Engineer: The target is the Carrier domain-containing protein from Nocardia terpenica: MFDIVADKTGYPTDMLEPGMEMEADLGVDSIKRVEIMSAMRDRYPAVGEVPMEEIGEIRTLGEITDFLARYGGGAGTAGVDAAPKA

The starting minibinder is: SVYEAKRMFKEIVKGFPADDKYIRKAKRAFEDFLRKVEGGMSPKDALDVLLKESRKVKNEADREGTLRERRDLESFHYPTLNLAFYLVLNPN

The two are predicted to dock like this:
């Protein structure tokens, strides 16, 4: 689950817990935060429309996974498309 | 969409000093990101370039910048990199 976070931060996987805050507990800056979220998103193949406000509210590791599950195409939402056109 | 991202970026930029060296560099990197996406680069690939360029600017600021400049750059990066990720999630 947090193997990507471990790779990006250098912490061992067994040290990482869902309640840990990326910035406050793990010292992750804004650049690394987006690197982590982007890498985790690649593993969840579809993400629907996501409000900008919710991205800014993600602080903990568990919140990343919850966010991706809510908006991501977990296997049960196969075929979900982004809005057809701007 | 790119149009939406441009509007949001313009609003973010208003809150930051136009004459800050690191803010100017970070602004250019984000504008390059938008041009790459407009030009047909996948938003994910463009984001990877932006993250790399952002790290370069941060490394410069960490070495040579004042405390205020380093704080301002982090405060600029948070919303602008979130916006770039938003565009990756909502490309159309």
């Amino acid at each position: 689950m947090f193997d990507i976070v471990a790779d990006k931060t250098g912490y061992p996987t067994d040290m990482l817990e869902p309640g840990m805050e990326m910035e406050a507990d793990l010292g992750v800056d804004s650049i690394k935060r987006v690197e982590i979220m982007s890498a985790m998103r690649d593993r969840y193949p579809a993400v629907g429309e996501v409000p900008m406000e919710e991205i800014g509210e993600i602080r903990t590791l568990g919140e990343i996974t919850d966010f991706l599950a809510r908006y991501g195409g977990g296997a049960g939402t196969a075929g979900v498309d982004a809005a057809p056109k701007a | 969409s790119v149009y939406e991202a441009k509007r949001m970026f313009k609003e973010i930029v208003k809150g930051f000093p136009a004459d800050d060296k690191y803010i100017r560099k970070a602004k250019r990197a984000f504008e390059d990101f938008l041009r790459k996406v407009e030009g047909g680069m996948s938003p994910k690939d463009a984001l990877d370039v932006l993250l790399k360029e952002s790290r370069k600017v941060k490394n410069e600021a960490d070495r040579e910048g004042t405390l205020r400049e380093r704080r301002d750059l982090e405060s600029f990066h948070y919303p602008t990199l979130n916006l770039a990720f938003y565009l990756v999630l909502n490309p159309n």

Analyst: All structures and outcomes here are computed predictions, untested by experiment.

Engineer: In the first trial, does F85L in the binder compromise recognition of the target?

Analyst: Yes, predicted recognition is compromised. On binder helix 4, F85 rests against target V34, M37, S38, R41, I55 and F67. The smaller leucine reaches only M37 and S38, probably leaving this largely nonpolar patch underfilled. The starting design remains the reference, the best so far.

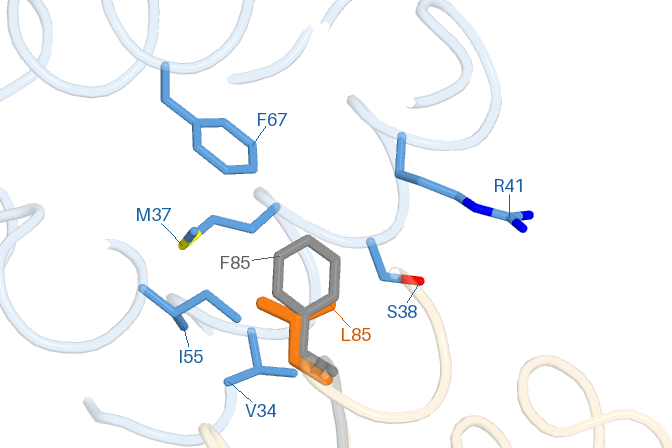
F85L is shown with the old side chain gray, the new one orange, and target V34, M37, S38, R41, I55 and F67 blue. Here and below, any dashes link polar atoms that lie close in one sampled model; the text goes by what most predictions agree on, which may be fewer bonds.

Engineer: I'd welcome your opinion on whether Y78F pushes affinity up or down.

Analyst: Neither direction, the predictions suggest. Y78, on helix 4, touches target S30 and R33 and hydrogen-bonds to R33 and the G56 backbone. Phenylalanine touches all three without those bonds, so the hydroxyl seems dispensable. The reference stays.

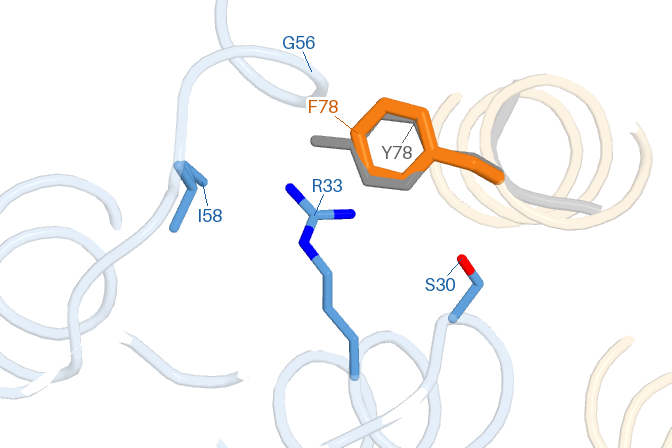
Y78F is shown with target S30, R33, G56 and I58.

Engineer: Can N82F be regarded as beneficial for engagement of the target?

Analyst: No, it is predicted to be highly detrimental, and is dropped. N82, on helix 4, hydrogen-bonds to target R33 and touches I55. Phenylalanine meets target M37, I55 and G56 but cannot form that bond, and binder Y78 loses contacts too. Lost polarity, added bulk or both may be responsible.

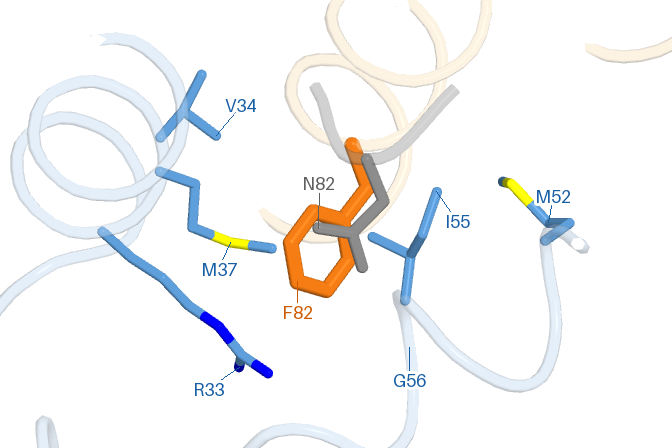
N82F is shown among target R33, M37, I55 and G56.

Engineer: Does Y78G sacrifice binding strength?

Analyst: No, predicted strength is preserved. Glycine gives up tyrosine's contacts with target R33 and G56 and only grazes S30, so even the ring appears to contribute little. With no gain, the reference keeps Y78.

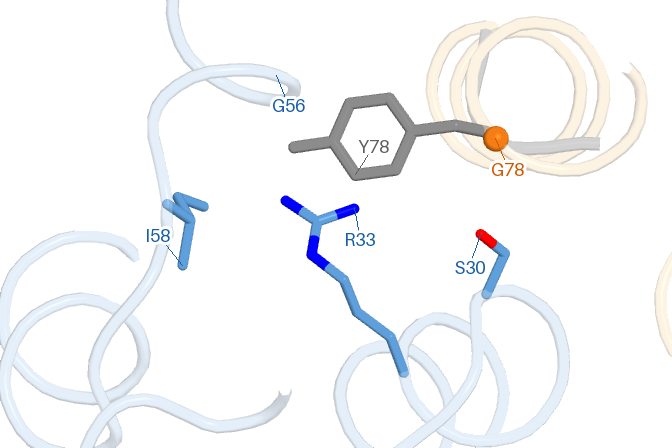
Y78G is shown beside target S30, R33, G56 and I58.

Engineer: Does N90E compromise recognition?

Analyst: No, modelled recognition is unaffected. The binder's loop residue N90 touches target E49 and hydrogen-bonds to the V50 backbone, whereas glutamate finds no lasting partner. New contacts elsewhere, including a bond from the binder's V88 backbone to target R41, may compensate. The reference stays.

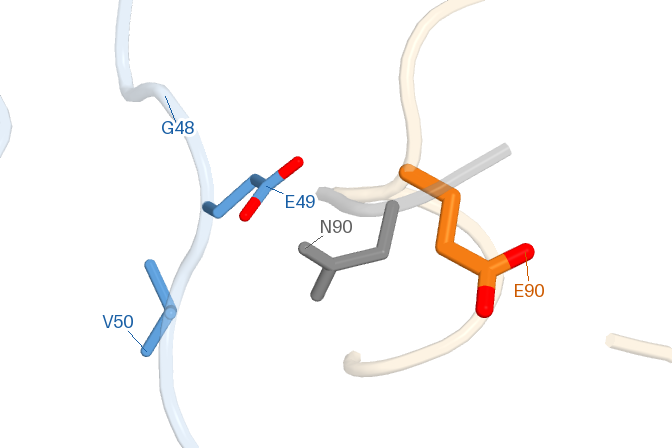
N90E is shown near target G48, E49 and V50.

Engineer: Would you say V88Q pushes affinity up or down?

Analyst: Neither way, as computed. V88, on helix 4, only brushes target R41. Glutamine adds a hydrogen bond to target S38, while binder L89 loses touch with target I55. The new bond may merely replace one to water. The reference keeps V88.

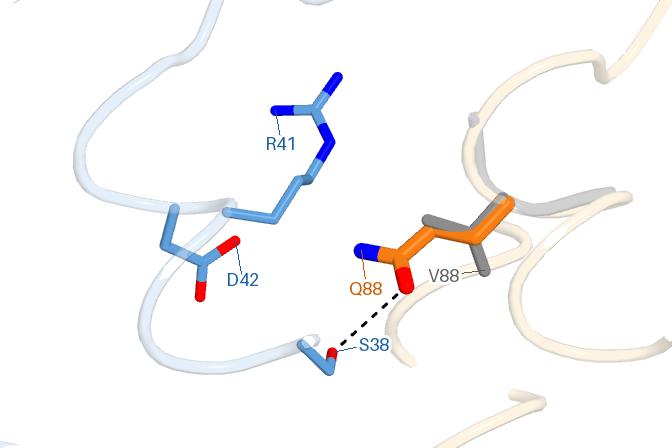
V88Q is shown with target S38, R41 and D42.

Engineer: Can L81K be considered beneficial for engagement?

Analyst: No, it is predicted to be inconsequential, and is not kept. L81, on helix 4, lies against target I31 and V34. Lysine retains V34, plausibly through its hydrocarbon stem, while binder L51 picks up target I31.

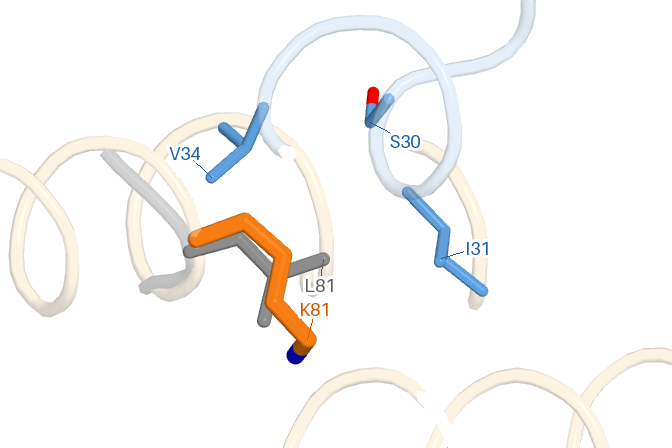
L81K is shown beside target S30, I31 and V34.

Engineer: Does F85W sacrifice binding strength?

Analyst: No, predicted strength improves. Tryptophan meets the same target residues as phenylalanine, and its larger ring probably fills the patch better, consistent with leucine's poorer showing. Binder L89 and N90 also gain hydrogen bonds to the target's E49 backbone, although binder K44 loses its salt bridge to target D42. This design becomes the reference.

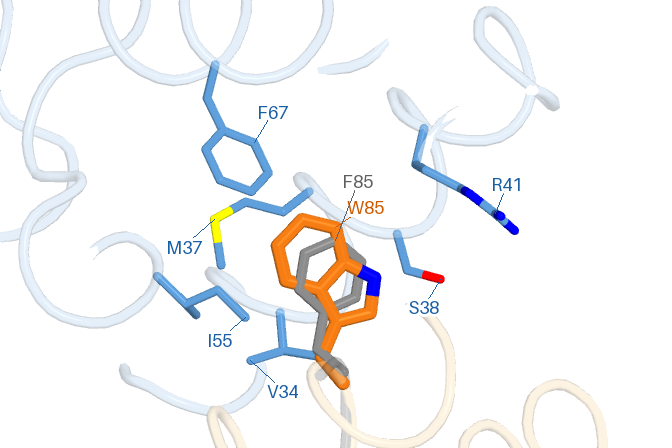
F85W is shown among target V34, M37, S38, R41, I55 and F67.

Engineer: Does E74N compromise recognition of the target?

Analyst: No, recognition is expected to be unaffected. E74, on helix 4, hydrogen-bonds to the side chain and backbone of target S30 but sits near the like charge of target E23. Asparagine hardly reaches S30, so lost bonds and relieved repulsion might offset each other here. The reference keeps E74.

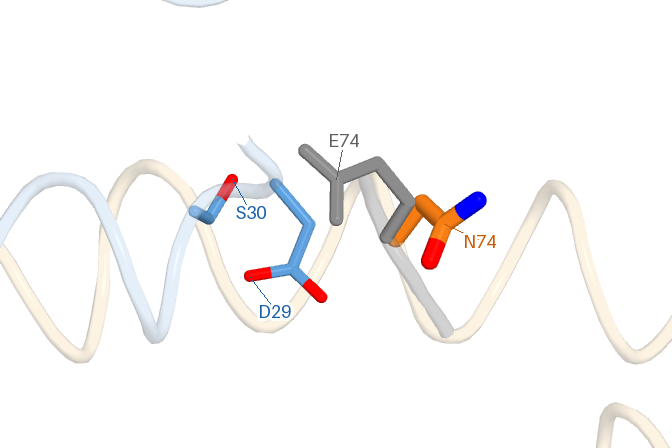
E74N is shown near target D29 and S30.

Engineer: What is your opinion on S54A: affinity up or down?

Analyst: Neither, according to the predictions. Serine and alanine at this helix 3 position both sit against target I31, a contact that apparently needs no hydroxyl. The reference stays.

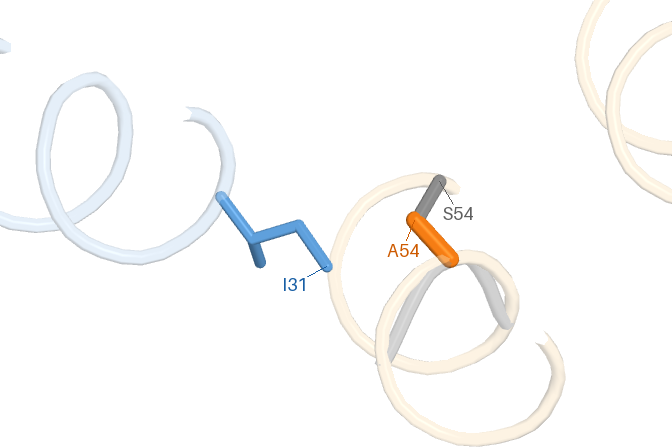
S54A is shown beside target I31.

Engineer: Can L89W be regarded as beneficial for engagement?

Analyst: Yes, it is predicted to be beneficial. L89, at the end of helix 4, contacts target R41, V50 and F67. Tryptophan keeps these and extends to A46, L68, Y71 and G72, so covering more nonpolar surface is the likely reason. The salt bridge from binder K44 to target D42 also returns. The reference now carries F85W and L89W.

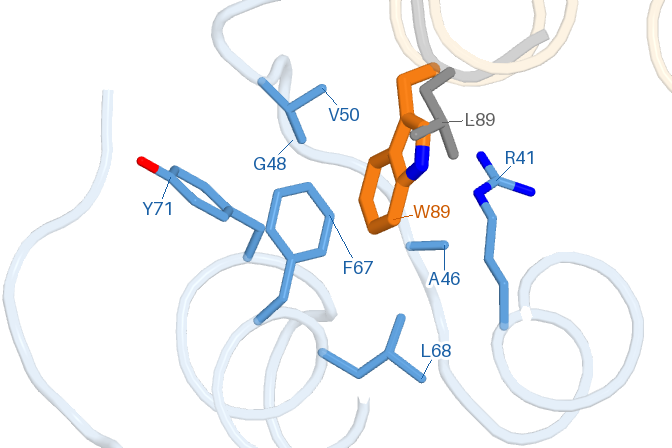
L89W is shown among target R41, A46, V50, F67, L68 and Y71.

Engineer: Does L47E sacrifice binding strength?

Analyst: Yes, a great deal of predicted strength is sacrificed. L47, on helix 3, covers target V34. Glutamate trades that for a hydrogen bond to target S38 and a salt bridge with R41. These apparently cannot repay the lost hydrophobic contact and the cost of drawing a charge out of water. The reference keeps L47.

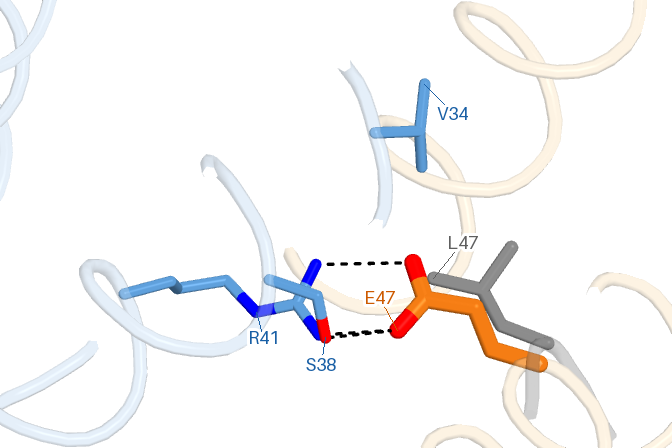
L47E is shown with target V34, S38 and R41.

Engineer: Does L83Y compromise recognition?

Analyst: Yes, predicted recognition is severely compromised. Leucine and tyrosine at this helix 4 position both touch target M52, so the contacts don't explain the loss. The substitution is dropped.

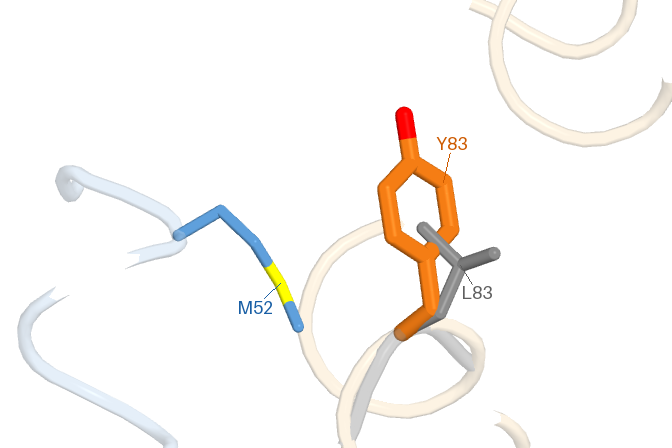
L83Y is shown beside target M52.

Engineer: I'd welcome your view on whether L51Y moves affinity up or down.

Analyst: Far down, in the prediction. L51, on helix 3, nestles against target I31, V34 and E35. Tyrosine loses I31 while adding hydrogen bonds to target S38 and the V34 backbone. A compact aliphatic side chain seems to suit this surface better than a long, polar-tipped ring. The reference keeps L51.

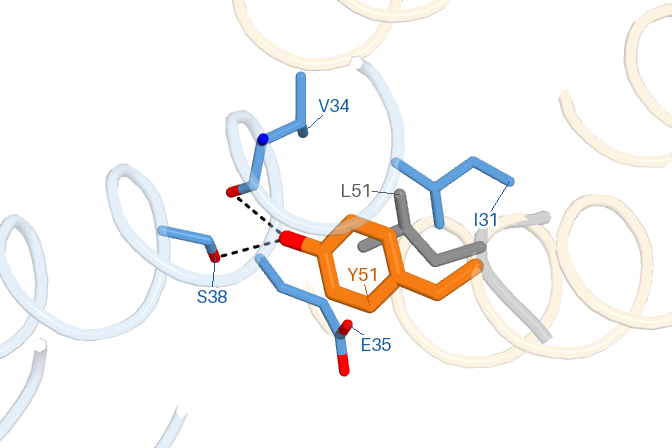
L51Y is shown among target I31, V34, E35 and S38.

Engineer: Can L83F be counted as beneficial for engagement?

Analyst: No, it is modelled as highly detrimental, and is dropped. Phenylalanine retains leucine's contact with target M52, leaving no visible cause. Since tyrosine fares similarly, the aromatic ring is a likelier problem than the hydroxyl.

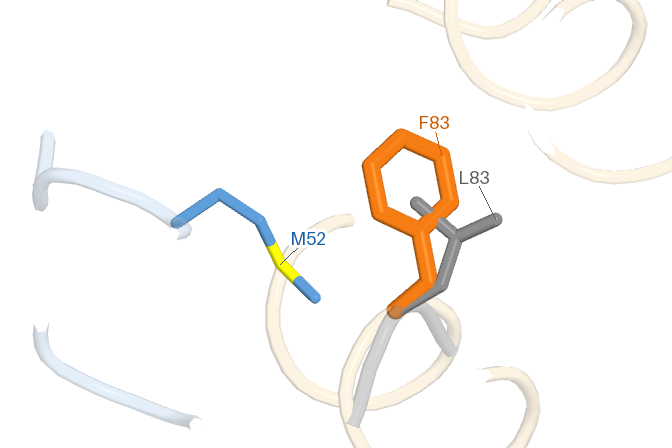
L83F is shown with target M52.

Engineer: Does E74S sacrifice binding strength?

Analyst: Yes, predicted strength falls sharply. Serine loses glutamate's hydrogen bonds to target S30, but so does asparagine, without penalty, in the trial made before L89W. Those bonds alone therefore can't explain it, and either the side chain or the changed reference could matter. E74 stays.

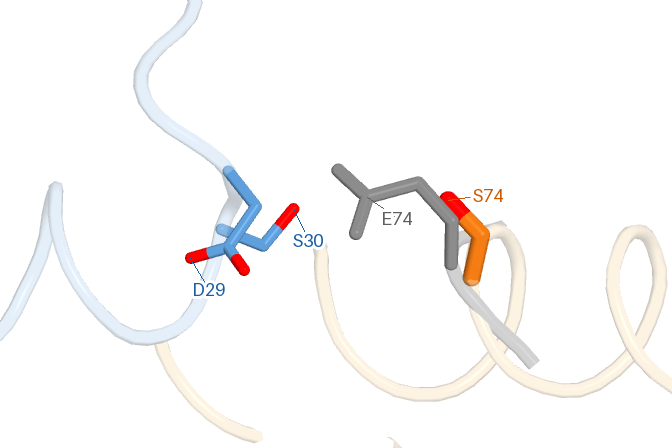
E74S is shown near target D29 and S30.

Engineer: Does H77W compromise recognition of the target?

Analyst: Yes, computed recognition is compromised. Both rings at this helix 4 position lean on target I31, and binder E74 and V88 even gain packing against target S30 and R41, respectively. The contacts leave the decline unexplained, and the reference stays.

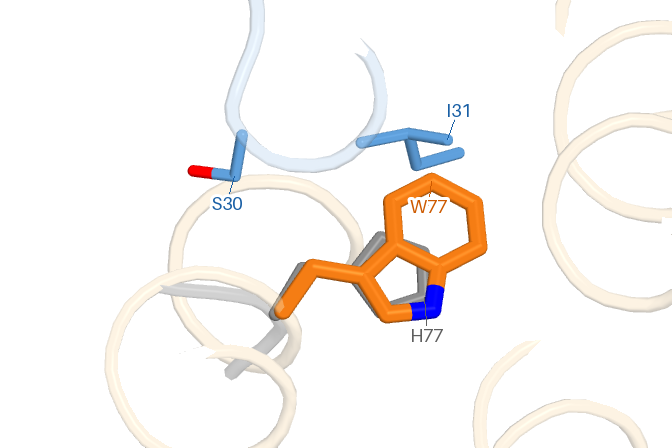
H77W is shown beside target S30 and I31.

Engineer: Which design is best overall?

Analyst: The one carrying F85W and L89W, predicted to be far better than the start: SVYEAKRMFKEIVKGFPADDKYIRKAKRAFEDFLRKVEGGMSPKDALDVLLKESRKVKNEADREGTLRERRDLESFHYPTLNLAWYLVWNPN

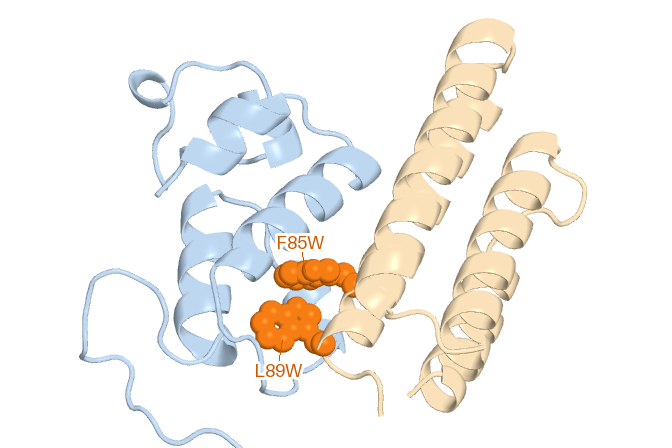
The whole complex is shown with the target pale blue, the binder pale orange, and the F85W and L89W side chains as orange spheres.

Engineer: What does this target want from a binder?

Analyst: The predictions favor tryptophan at binder positions 85 and 89, covering the largely hydrophobic target surface from V34, M37 and I55 across to V50, F67, L68 and Y71. They also favor leucine at binder 47 and 51 over target V34, leucine at 83 beside target M52, and the small, polar asparagine at 82 facing target R33. Binder E74 and H77 are best retained, though the reasons are unclear, while positions 54, 78, 81, 88 and 90 tolerate the substitutions tried.

In the binder, the predictions argue against shrinking 85, placing serine at 74, putting large rings at 51, 77, 82 or 83, and trading hydrophobic contact for polar bonds at 47 or 51. Added bulk appears to pay where there is a broad nonpolar patch to receive it.